# Substitutions in an antibody against bacterial glutaredoxin

A histidine sits on a strand of bacterial glutaredoxin, the target, offering an antibody both a ring to pack against and nitrogens for hydrogen bonds. Nearby lie a hydrophobic patch and a loop carrying two glycines and an arginine.

Target sequence: MAQIVLYTKSYCPYSKNCKIFLEEKNVDYSEKIVEDDPTLEKEMETKSGGRTDTPQVFINDHHIGTFDDLKALDSQGELDKMLDL

Starting antibody Fv: VH: QVQLVQSGAEVKKPGSSVKVSCKASGGSFSKDSFSWVRQAPGQGLEWMGGIIPIFDLANYAQKFQGRVTITADESTSTAYMELSSLRSEDTAVYYCARQEPGNLANALDVWGQGTTVTVSS VL: QSVLTQPPSVSEAPRQRVTISCSGSSSKVANYGINWYQQLPGKAPKLLIYYNDDRASGVSDRFSGSKSGTSASLAISGLQSEDEADYYCAAEGNGLIAYVFGGGTQLTVL

The predicted pose of the binder on its target:
């Protein structure tokens, strides 16, 4: 079962749409809300190779990128196998 | 402690192919990612492509798309890079390097010793 | 094409300090952490600095990194002859597992 972690901000429409997208695929995920949390912001930056924009998506500890990157993998037909679907 | 050991030097003729191996030990092979980086004589480092074995997902630099194939064999913990239609410009040292996901800002922290490929007529 | 630009060479006297710059498009440098690699003559590259300013395990504190806006720098203090090497900045590229190296800087200790 794929382990999915999202770093998000509550007011970010891309973060919201990313969660909806994953929920529509019927997959579970963990969410780390980074706004006003310097420890989580640092954690996201370190694990993503310096990214500060949200959402940042991780599957089995691999940094996938933003919601746009996740959608790109889906359109290429690669995402379902990465999610164990 | 992770180590990467690469196959030995090769001399090839133009138009042929070369396949370089990179055997990993001491790590979680399937969960890591592995990159191939080449360096022509007197030149800089050039990323060619990489693979994430657990996803069975390879990606390639545009320059090498269509000539390079990167694979992994989880049963032997070995990554491979095959470069076809060799030209003299492909004479270089070829390195494999690994990245532990979520660690060290995804830097390439362990490198193989390099494999010299010479393409000559 | 490299989107990370480094000077081709730098030189400085022993025990002095040198800096090596790494610049690129604003989106690349500003939005990505910069890593630094040392390549001694005839050897494989070795990670020195990750995420702009964090030293890899076993790397001397004579090596330090920084990033400001669209520019990153590697600084080497107390220069020694064994510091003669090529130095590369690097960052994640566009797309999954993609990676980009700067053109490299040859350091000479005179």
């Amino acid at each position: 079962m794929a382990q999915i972690v999202l770093y998000t901000k509550s007011y970010c429409p891309y973060s919201k749409n990313c969660k909806i997208f994953l929920e529509e695929k019927n997959v579970d995920y963990s969410e780390k809300i980074v706004e006003d949390d310097p420890t989580l912001e640092k954690e996201m930056e370190t694990k993503s190779g310096g990214r500060t924009d949200t959402p940042q998506v991780f599957i089995n500890d691999h940094h996938i990128g933003t919601f746009d990157d996740l959608k790109a993998l889906d359109s290429q037909g690669e995402l379902d196998k990465m999610l164990d679907l | 402690q992770v180590q990467l050991v690469q196959s030995g030097a090769e001399v090839k003729k133009p138009g042929s192919s070369v396949k370089v191996s990179c055997k990993a030990s001491g790590g979680s092979f399937s969960k890591d990612s592995f990159s191939w980086v080449r360096q022509a004589p007197g030149q800089g480092l050039e990323w060619m492509g990489g693979i994430i074995p657990i996803f069975d997902l390879a990606n390639y630099a545009q320059k090498f798309q269509g000539r390079v194939t990167i694979t992994a064999d989880e049963s032997t913990s070995t990554a491979y890079m095959e470069l076809s239609s060799l030209r003299s410009e492909d004479t270089a040292v070829y390195y494999c390097a690994r990245q532990e996901p979520g660690n060290l800002a995804n830097a390439l922290d362990v490198w193989g010793q390099g494999t010299t490929v010479t393409v000559s007529s | 094409q490299s989107v990370l630009t480094q000077p081709p060479s730098v030189s400085e006297a022993p025990r002095q300090r040198v800096t090596i710059s790494c610049s690129g498009s604003s989106s690349k440098v500003a939005n990505y952490g910069i890593n630094w690699y040392q390549q001694l003559p005839g050897k494989a590259p070795k990670l020195l600095i990750y995420y702009n300013d964090d030293r890899a395990s076993g790397v001397s504190d004579r090596f330090s990194g920084s990033k400001s806006g669209t520019s990153a720098s590697l600084a080497i203090s107390g220069l020694q002859s064994e510091d003669e090497a090529d130095y590369y900045c690097a960052a994640e590229g566009n797309g999954l597992i993609a990676y980009v190296f700067g053109g490299g800087t040859q350091l000479t200790v005179l």

Numbering runs sequentially along each chain, and binder residues are marked heavy or light. All structures and changes in binding are computed, with no measurement to confirm them. Each round is compared with the parent, the best design so far.

## Heavy I to H at position 52, light Y to D at position 32

Is binding better after these two substitutions? No, it is predicted to be far worse, and the parent stays.

In the parent, heavy I52 in CDR-H2 rests against target H62, while light Y32 in CDR-L1 packs and hydrogen-bonds with target R51. Aspartate might seem a natural partner for arginine, but the variant has no reliable modelled pose, so neither substitution can be singled out.

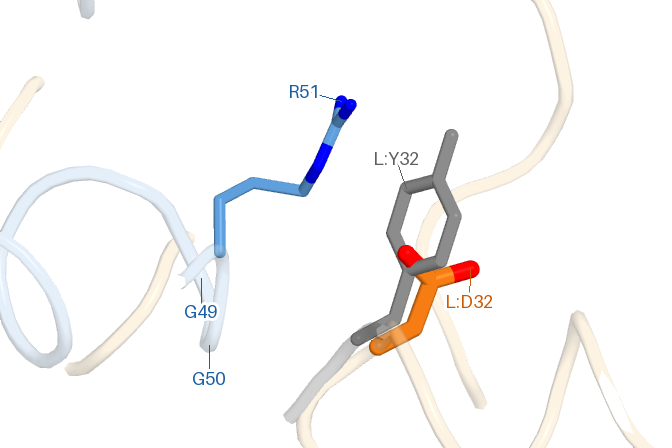
Light Y to D at position 32, with the old side chain gray, the new one orange, and target G49, G50 and R51 blue. Each close-up shows one of several predicted models, with close polar atoms joined by dashes; a bond that most other predictions lack is treated as absent in the text.

## Heavy F to L at position 55

Would ordering this leucine variant give a better binder? No, the prediction is a worse one, so it is dropped.

Heavy F55 in CDR-H2 lies against target I59, N60, H62 and M82. The smaller leucine may cover this partly hydrophobic surface less well, though the variant's pose is too uncertain to show it.

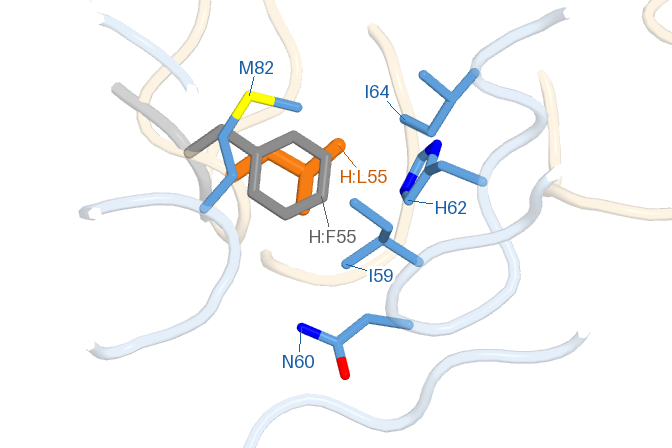
Heavy F to L at position 55, beside target I59, N60, H62, I64 and M82.

## Heavy I to N at position 52, light Y to S at position 32

What happens to binding with asparagine and serine here? It is predicted to go down, and neither is kept.

Small polar side chains plausibly sacrifice the packing of heavy I52 on target H62 and of light Y32 on target R51. Again, there is no dependable pose to check.

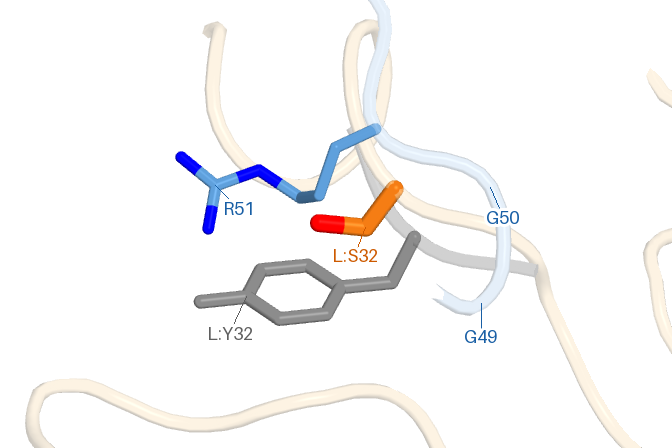
Light Y to S at position 32, beside target G49, G50 and R51.

## Light Y to T at position 32, light L to I at position 96

Should this pair go into affinity maturation? Yes, it boosts predicted binding, and both carry forward.

Light T32 gives up the tyrosine's hold on target R51 and only grazes G49 and G50. Light I96 in CDR-L3 meets target I64 as leucine did, and heavy L57 newly reaches target L73. A better hydrophobic fit may outweigh the lost hydrogen bond, but the two effects cannot be separated.

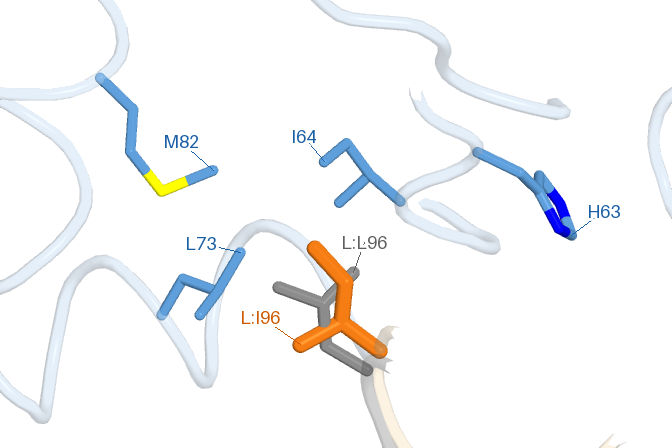
Light L to I at position 96, beside target H63, I64, L73 and M82.

## Light E to G at position 92

If we remove this CDR-L3 side chain, do we lose affinity? No, predicted affinity is about the same, and the parent stays.

Light E92 only skims target S48, G49 and H63, so there may be little to lose. Glycine makes no lasting contact, and heavy N106 loses its hydrogen bond to the target K47 backbone at no evident cost.

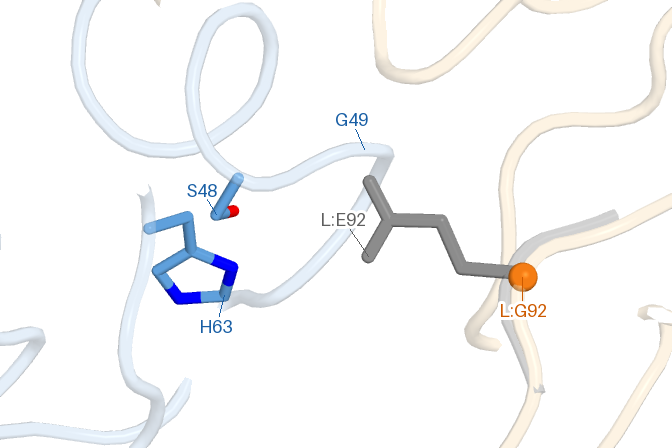
Light E to G at position 92, beside target S48, G49 and H63.

## Light N to K at position 31, light G to A at position 33

With both substitutions in CDR-L1, would the complex be more or less stable? It is modelled as about equally stable, and neither is adopted.

Light K31, like the asparagine, brushes target G50 and R51. Light A33 keeps the backbone hydrogen bond with target G49 and adds packing there, suggesting that a methyl group fits but offers little.

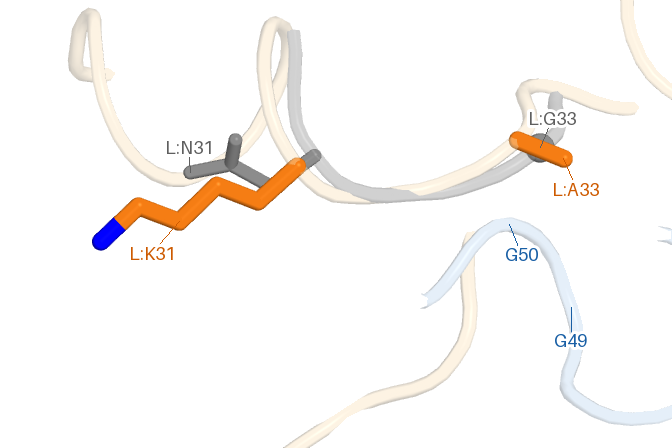
Light G to A at position 33 and N to K at position 31, beside target G49 and G50.

## Light E to T at position 92

Is binding better with threonine here? No, it is essentially unchanged in the prediction, so the parent stands.

The glutamate's faint contacts with target S48, G49 and H63 disappear. As with glycine, this suggests that the acidic side chain contributes little.

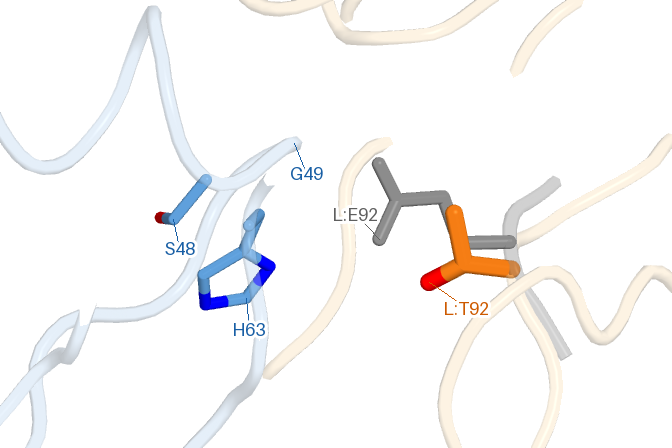
Light E to T at position 92, beside target S48, G49 and H63.

## Light N to K at position 31, T to Y at position 32, Y to K at position 99

Would ordering this triple variant give a better binder? Yes, it is predicted to, and it becomes the parent.

Light Y32 recovers its packing and hydrogen bond with target R51. Light K31 remains peripheral, and light position 99 has no stable contact before or after. Heavy G102 gains a backbone hydrogen bond with target D61, while light I96 takes over target L73 from heavy L57. The restored tyrosine is a plausible contributor, but it is not tested alone.

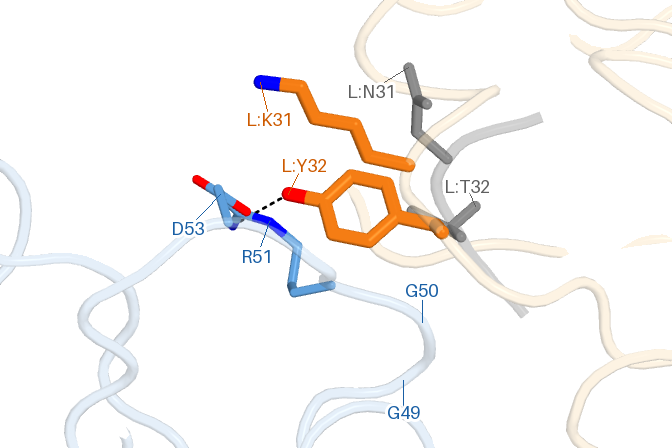
Light T to Y at position 32 and N to K at position 31, beside target G49, G50, R51 and D53.

## Heavy F to L at position 55, light I to F at position 96

What happens to binding when one chain loses a ring and the other gains one? It is expected to stay put, and the parent is retained.

Heavy L55 keeps target I59, N60 and M82 but misses H62. Light F96 keeps target I64 but misses L73, and heavy G102 loses its bond. Since heavy L55 alone was unfavorable, light F96 or the newer parent may compensate, though the contacts do not show how.

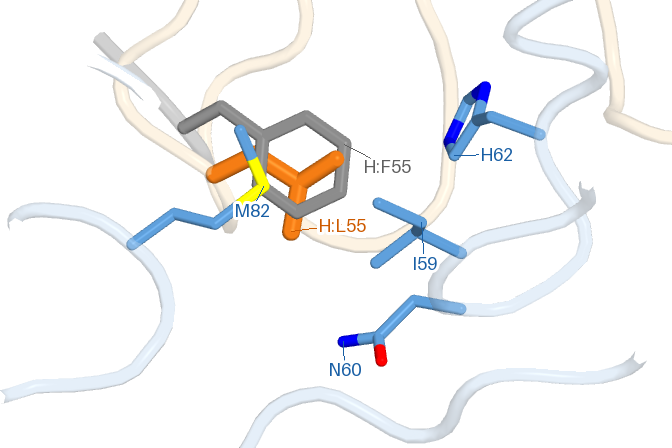
Heavy F to L at position 55, beside target I59, N60, H62 and M82.

## Heavy S to A at position 33

Does this CDR-H1 alanine belong in affinity maturation? Yes, computed binding improves, and it is kept.

Both side chains sit at the fringe of target H62. Elsewhere, heavy L57 regains target L73 and the light G93 backbone bonds to target R51, while hydrogen bonds from heavy G102 to target D61 and light Y51 to target E45 vanish. The gain belongs to this substitution, perhaps because removing the hydroxyl lets the loops settle differently.

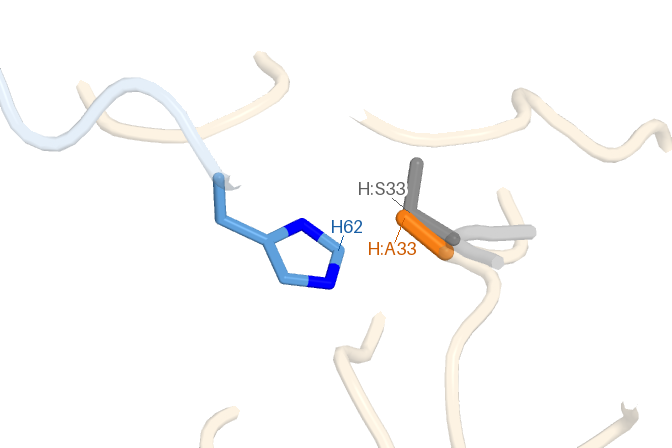
Heavy S to A at position 33, beside target H62.

## Heavy D to Y at position 32, light V to F at position 29

If we add these two aromatic rings, do we lose affinity? Yes, predicted affinity falls, and the pair is discarded.

Heavy Y32 grazes target H62 as aspartate did, and light position 29 has no persistent contact either way. Light Y51 regains its bond to target E45, while light G93 loses its bond to target R51. That exchange does not clearly explain the decline.

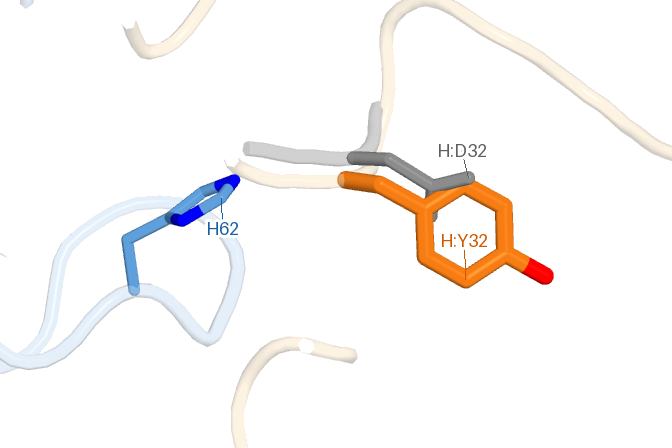
Heavy D to Y at position 32, beside target H62.

## Heavy D to Y at position 32, heavy N to Q at position 106, light E to S at position 92

Would these three make the complex more or less stable? More stable, by prediction, and all three enter the parent.

In CDR-H3, heavy N106 bonds only to the target K47 backbone. Glutamine, one methylene longer, keeps that bond, adds others to the target S48 backbone and H63, and packs against both residues. Light S92 and heavy Y32 remain marginal, heavy G102 regains its bond, and light G93 loses its own. Glutamine's reach is an attractive explanation, though no variant isolates it.

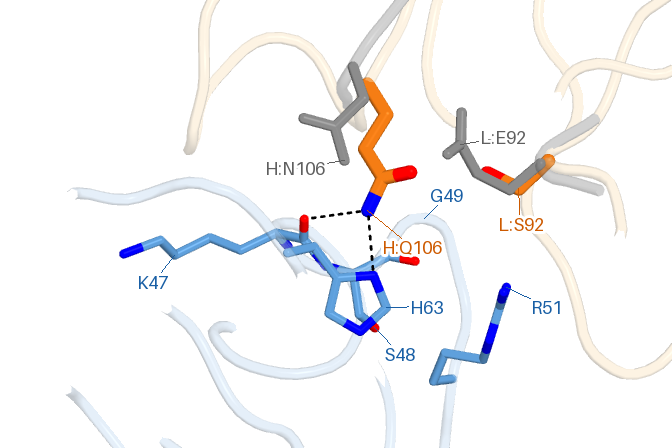
Heavy N to Q at position 106 and light E to S at position 92, beside target K47, S48, G49, R51 and H63.

## Heavy P to Q at position 101, heavy A to S at position 105, light Y to T at position 51

Is binding better after these substitutions, or not? It is predicted to be far worse, and none is kept.

Heavy Q101 and S105 add hydrogen bonds to the target backbone at H63 and K47, respectively. However, light T51 in CDR-L2 scarcely reaches target E45, T46, G49 and G50, which tyrosine covered. Heavy K31, D56 and G102 lose their backbone bonds, and light K31 approaches the like-charged target R51. Losing the ring's coverage and proline's rigidity may outweigh the new bonds.

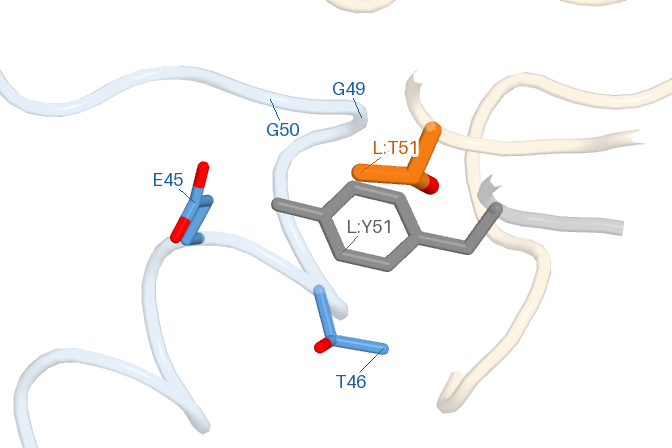
Light Y to T at position 51, beside target E45, T46, G49 and G50.

## Heavy D to G at position 56, heavy P to N at position 101, light I to L at position 96

Would ordering this combination give a better binder? No, a much worse one is predicted, so the parent stays.

Heavy G56 lacks the backbone bond to target K81, and light L96 lets go of target L73. Heavy N101 bonds to target H62 but loses proline's packing on target D61. Heavy S30 replaces heavy K31 in bonding to target H62, and heavy G102 loses its bond. Adding glycine and removing proline may loosen both heavy loops.

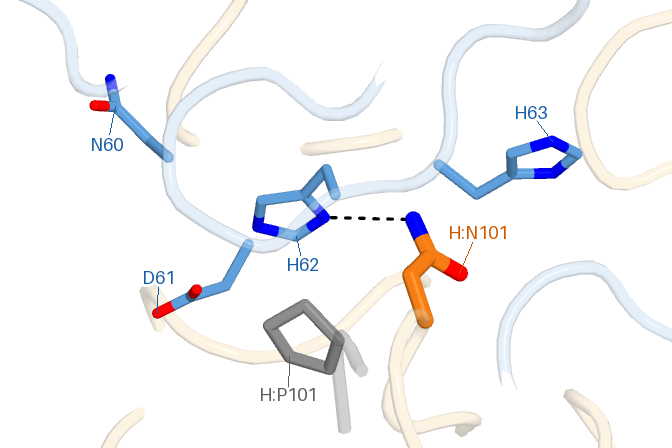
Heavy P to N at position 101, beside target N60, D61, H62 and H63.

## Heavy Y to P at position 32, heavy I to F at position 54, light G to I at position 33

What happens to binding in this variant? It drops sharply in the prediction, and the variant is set aside.

Heavy positions 32 and 54 make only glancing contacts before and after. Light I33 keeps the backbone bond and presses on target G49 and G50, but light Y51 loses packing on target E45 and G49, and heavy Q106 shifts its packing from target H63 to G49. The branched side chain may crowd a spot that tolerated alanine, although the heavy substitutions could also distort their loops.

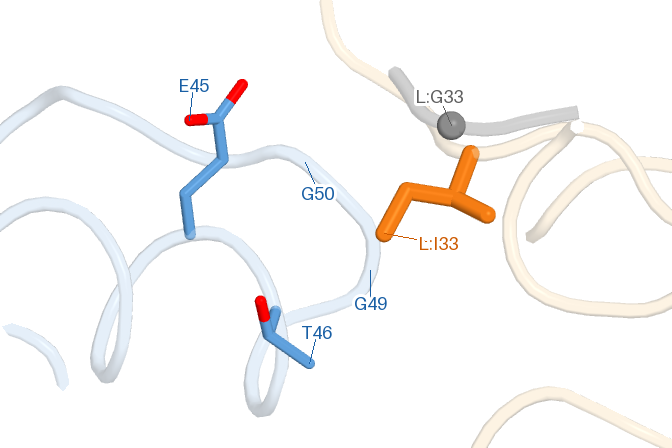
Light G to I at position 33, beside target E45, T46, G49 and G50.

## Light Y to R at position 32, light I to L at position 97

Should this arginine and leucine go into affinity maturation? Yes, they raise predicted binding, and both carry forward.

By now light Y32 packs against target R51 without a hydrogen bond. Light R32 preserves that packing despite bringing like charges together, while light position 97 stays out of steady contact. Heavy Q106 loses packing on target H63, and light Y51 on target G49. Arginines can stack their flat guanidinium groups, but the contacts leave the gain unexplained.

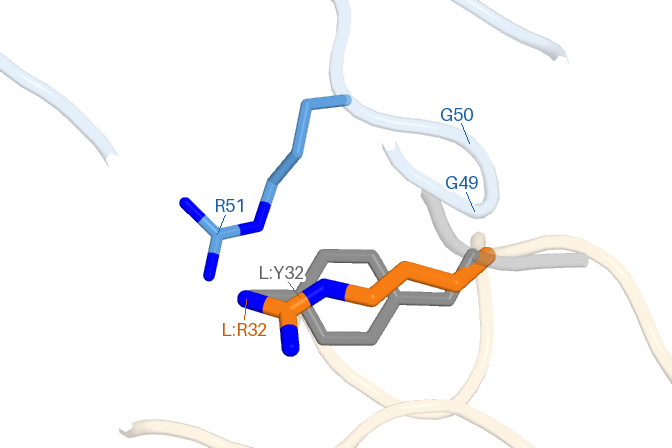
Light Y to R at position 32, beside target G49, G50 and R51.

## Light S to R at position 92

If we introduce another arginine, do we lose affinity? Yes, computed affinity falls, so serine stays.

Light S92 merely brushes target G49. Arginine hydrogen-bonds to target H63 but comes close to target R51, and heavy Q106 loses packing on target S48. Since glutamate, glycine, threonine and serine appear tolerated, bulk combined with positive charge is the likely difficulty.

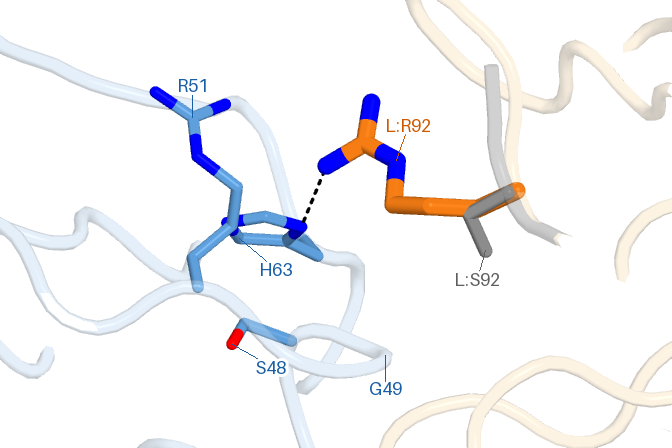
Light S to R at position 92, beside target S48, G49, R51 and H63.

## The resulting design

The best design is the parent that gained light R32 and L97. It also carries heavy Y32, A33 and Q106 and light K31, S92, I96 and K99. It is predicted to bind far better than the start, with a confidently modelled interface.

Final sequence: VH: QVQLVQSGAEVKKPGSSVKVSCKASGGSFSKYAFSWVRQAPGQGLEWMGGIIPIFDLANYAQKFQGRVTITADESTSTAYMELSSLRSEDTAVYYCARQEPGNLAQALDVWGQGTTVTVSS VL: QSVLTQPPSVSEAPRQRVTISCSGSSSKVAKRGINWYQQLPGKAPKLLIYYNDDRASGVSDRFSGSKSGTSASLAISGLQSEDEADYYCAASGNGILAKVFGGGTQLTVL

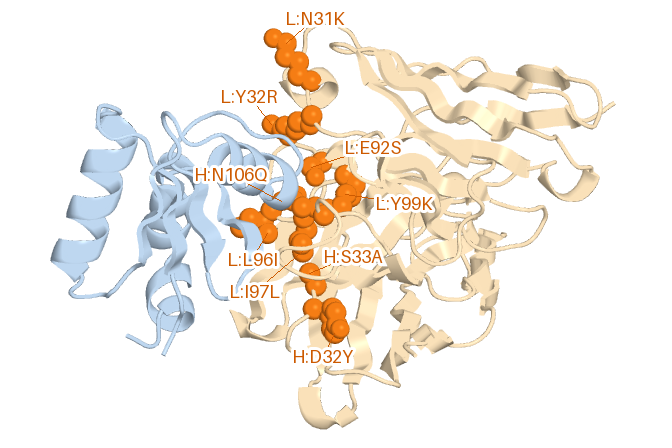
The final complex, with the target pale blue, the binder pale orange and side chains that differ from the start as orange spheres.

## What this target wants

Around target H62, the predictions favor hydrophobic heavy I52, aromatic heavy F55 and rigid heavy P101, supported by backbone bonds from heavy K31 and G102. Aliphatic heavy L57 and light I96 cover the patch at target I64, L73 and M82, while the heavy D56 backbone holds target K81.

Along target E45 to R51, they favor a long polar side chain at heavy 106, a ring at light 51, glycine or alanine at light 33, and arginine or tyrosine at light 32, though threonine also appears in an improved design. Alanine is preferred to serine at heavy 33.

They disfavor arginine at light 92 and combinations that put polar residues at heavy 52, replace heavy P101, shrink light Y51 or add bulk at light 33. Most of these preferences come from grouped substitutions and remain inferences. An extra hydrogen bond is no guarantee of better predicted binding when existing packing is lost.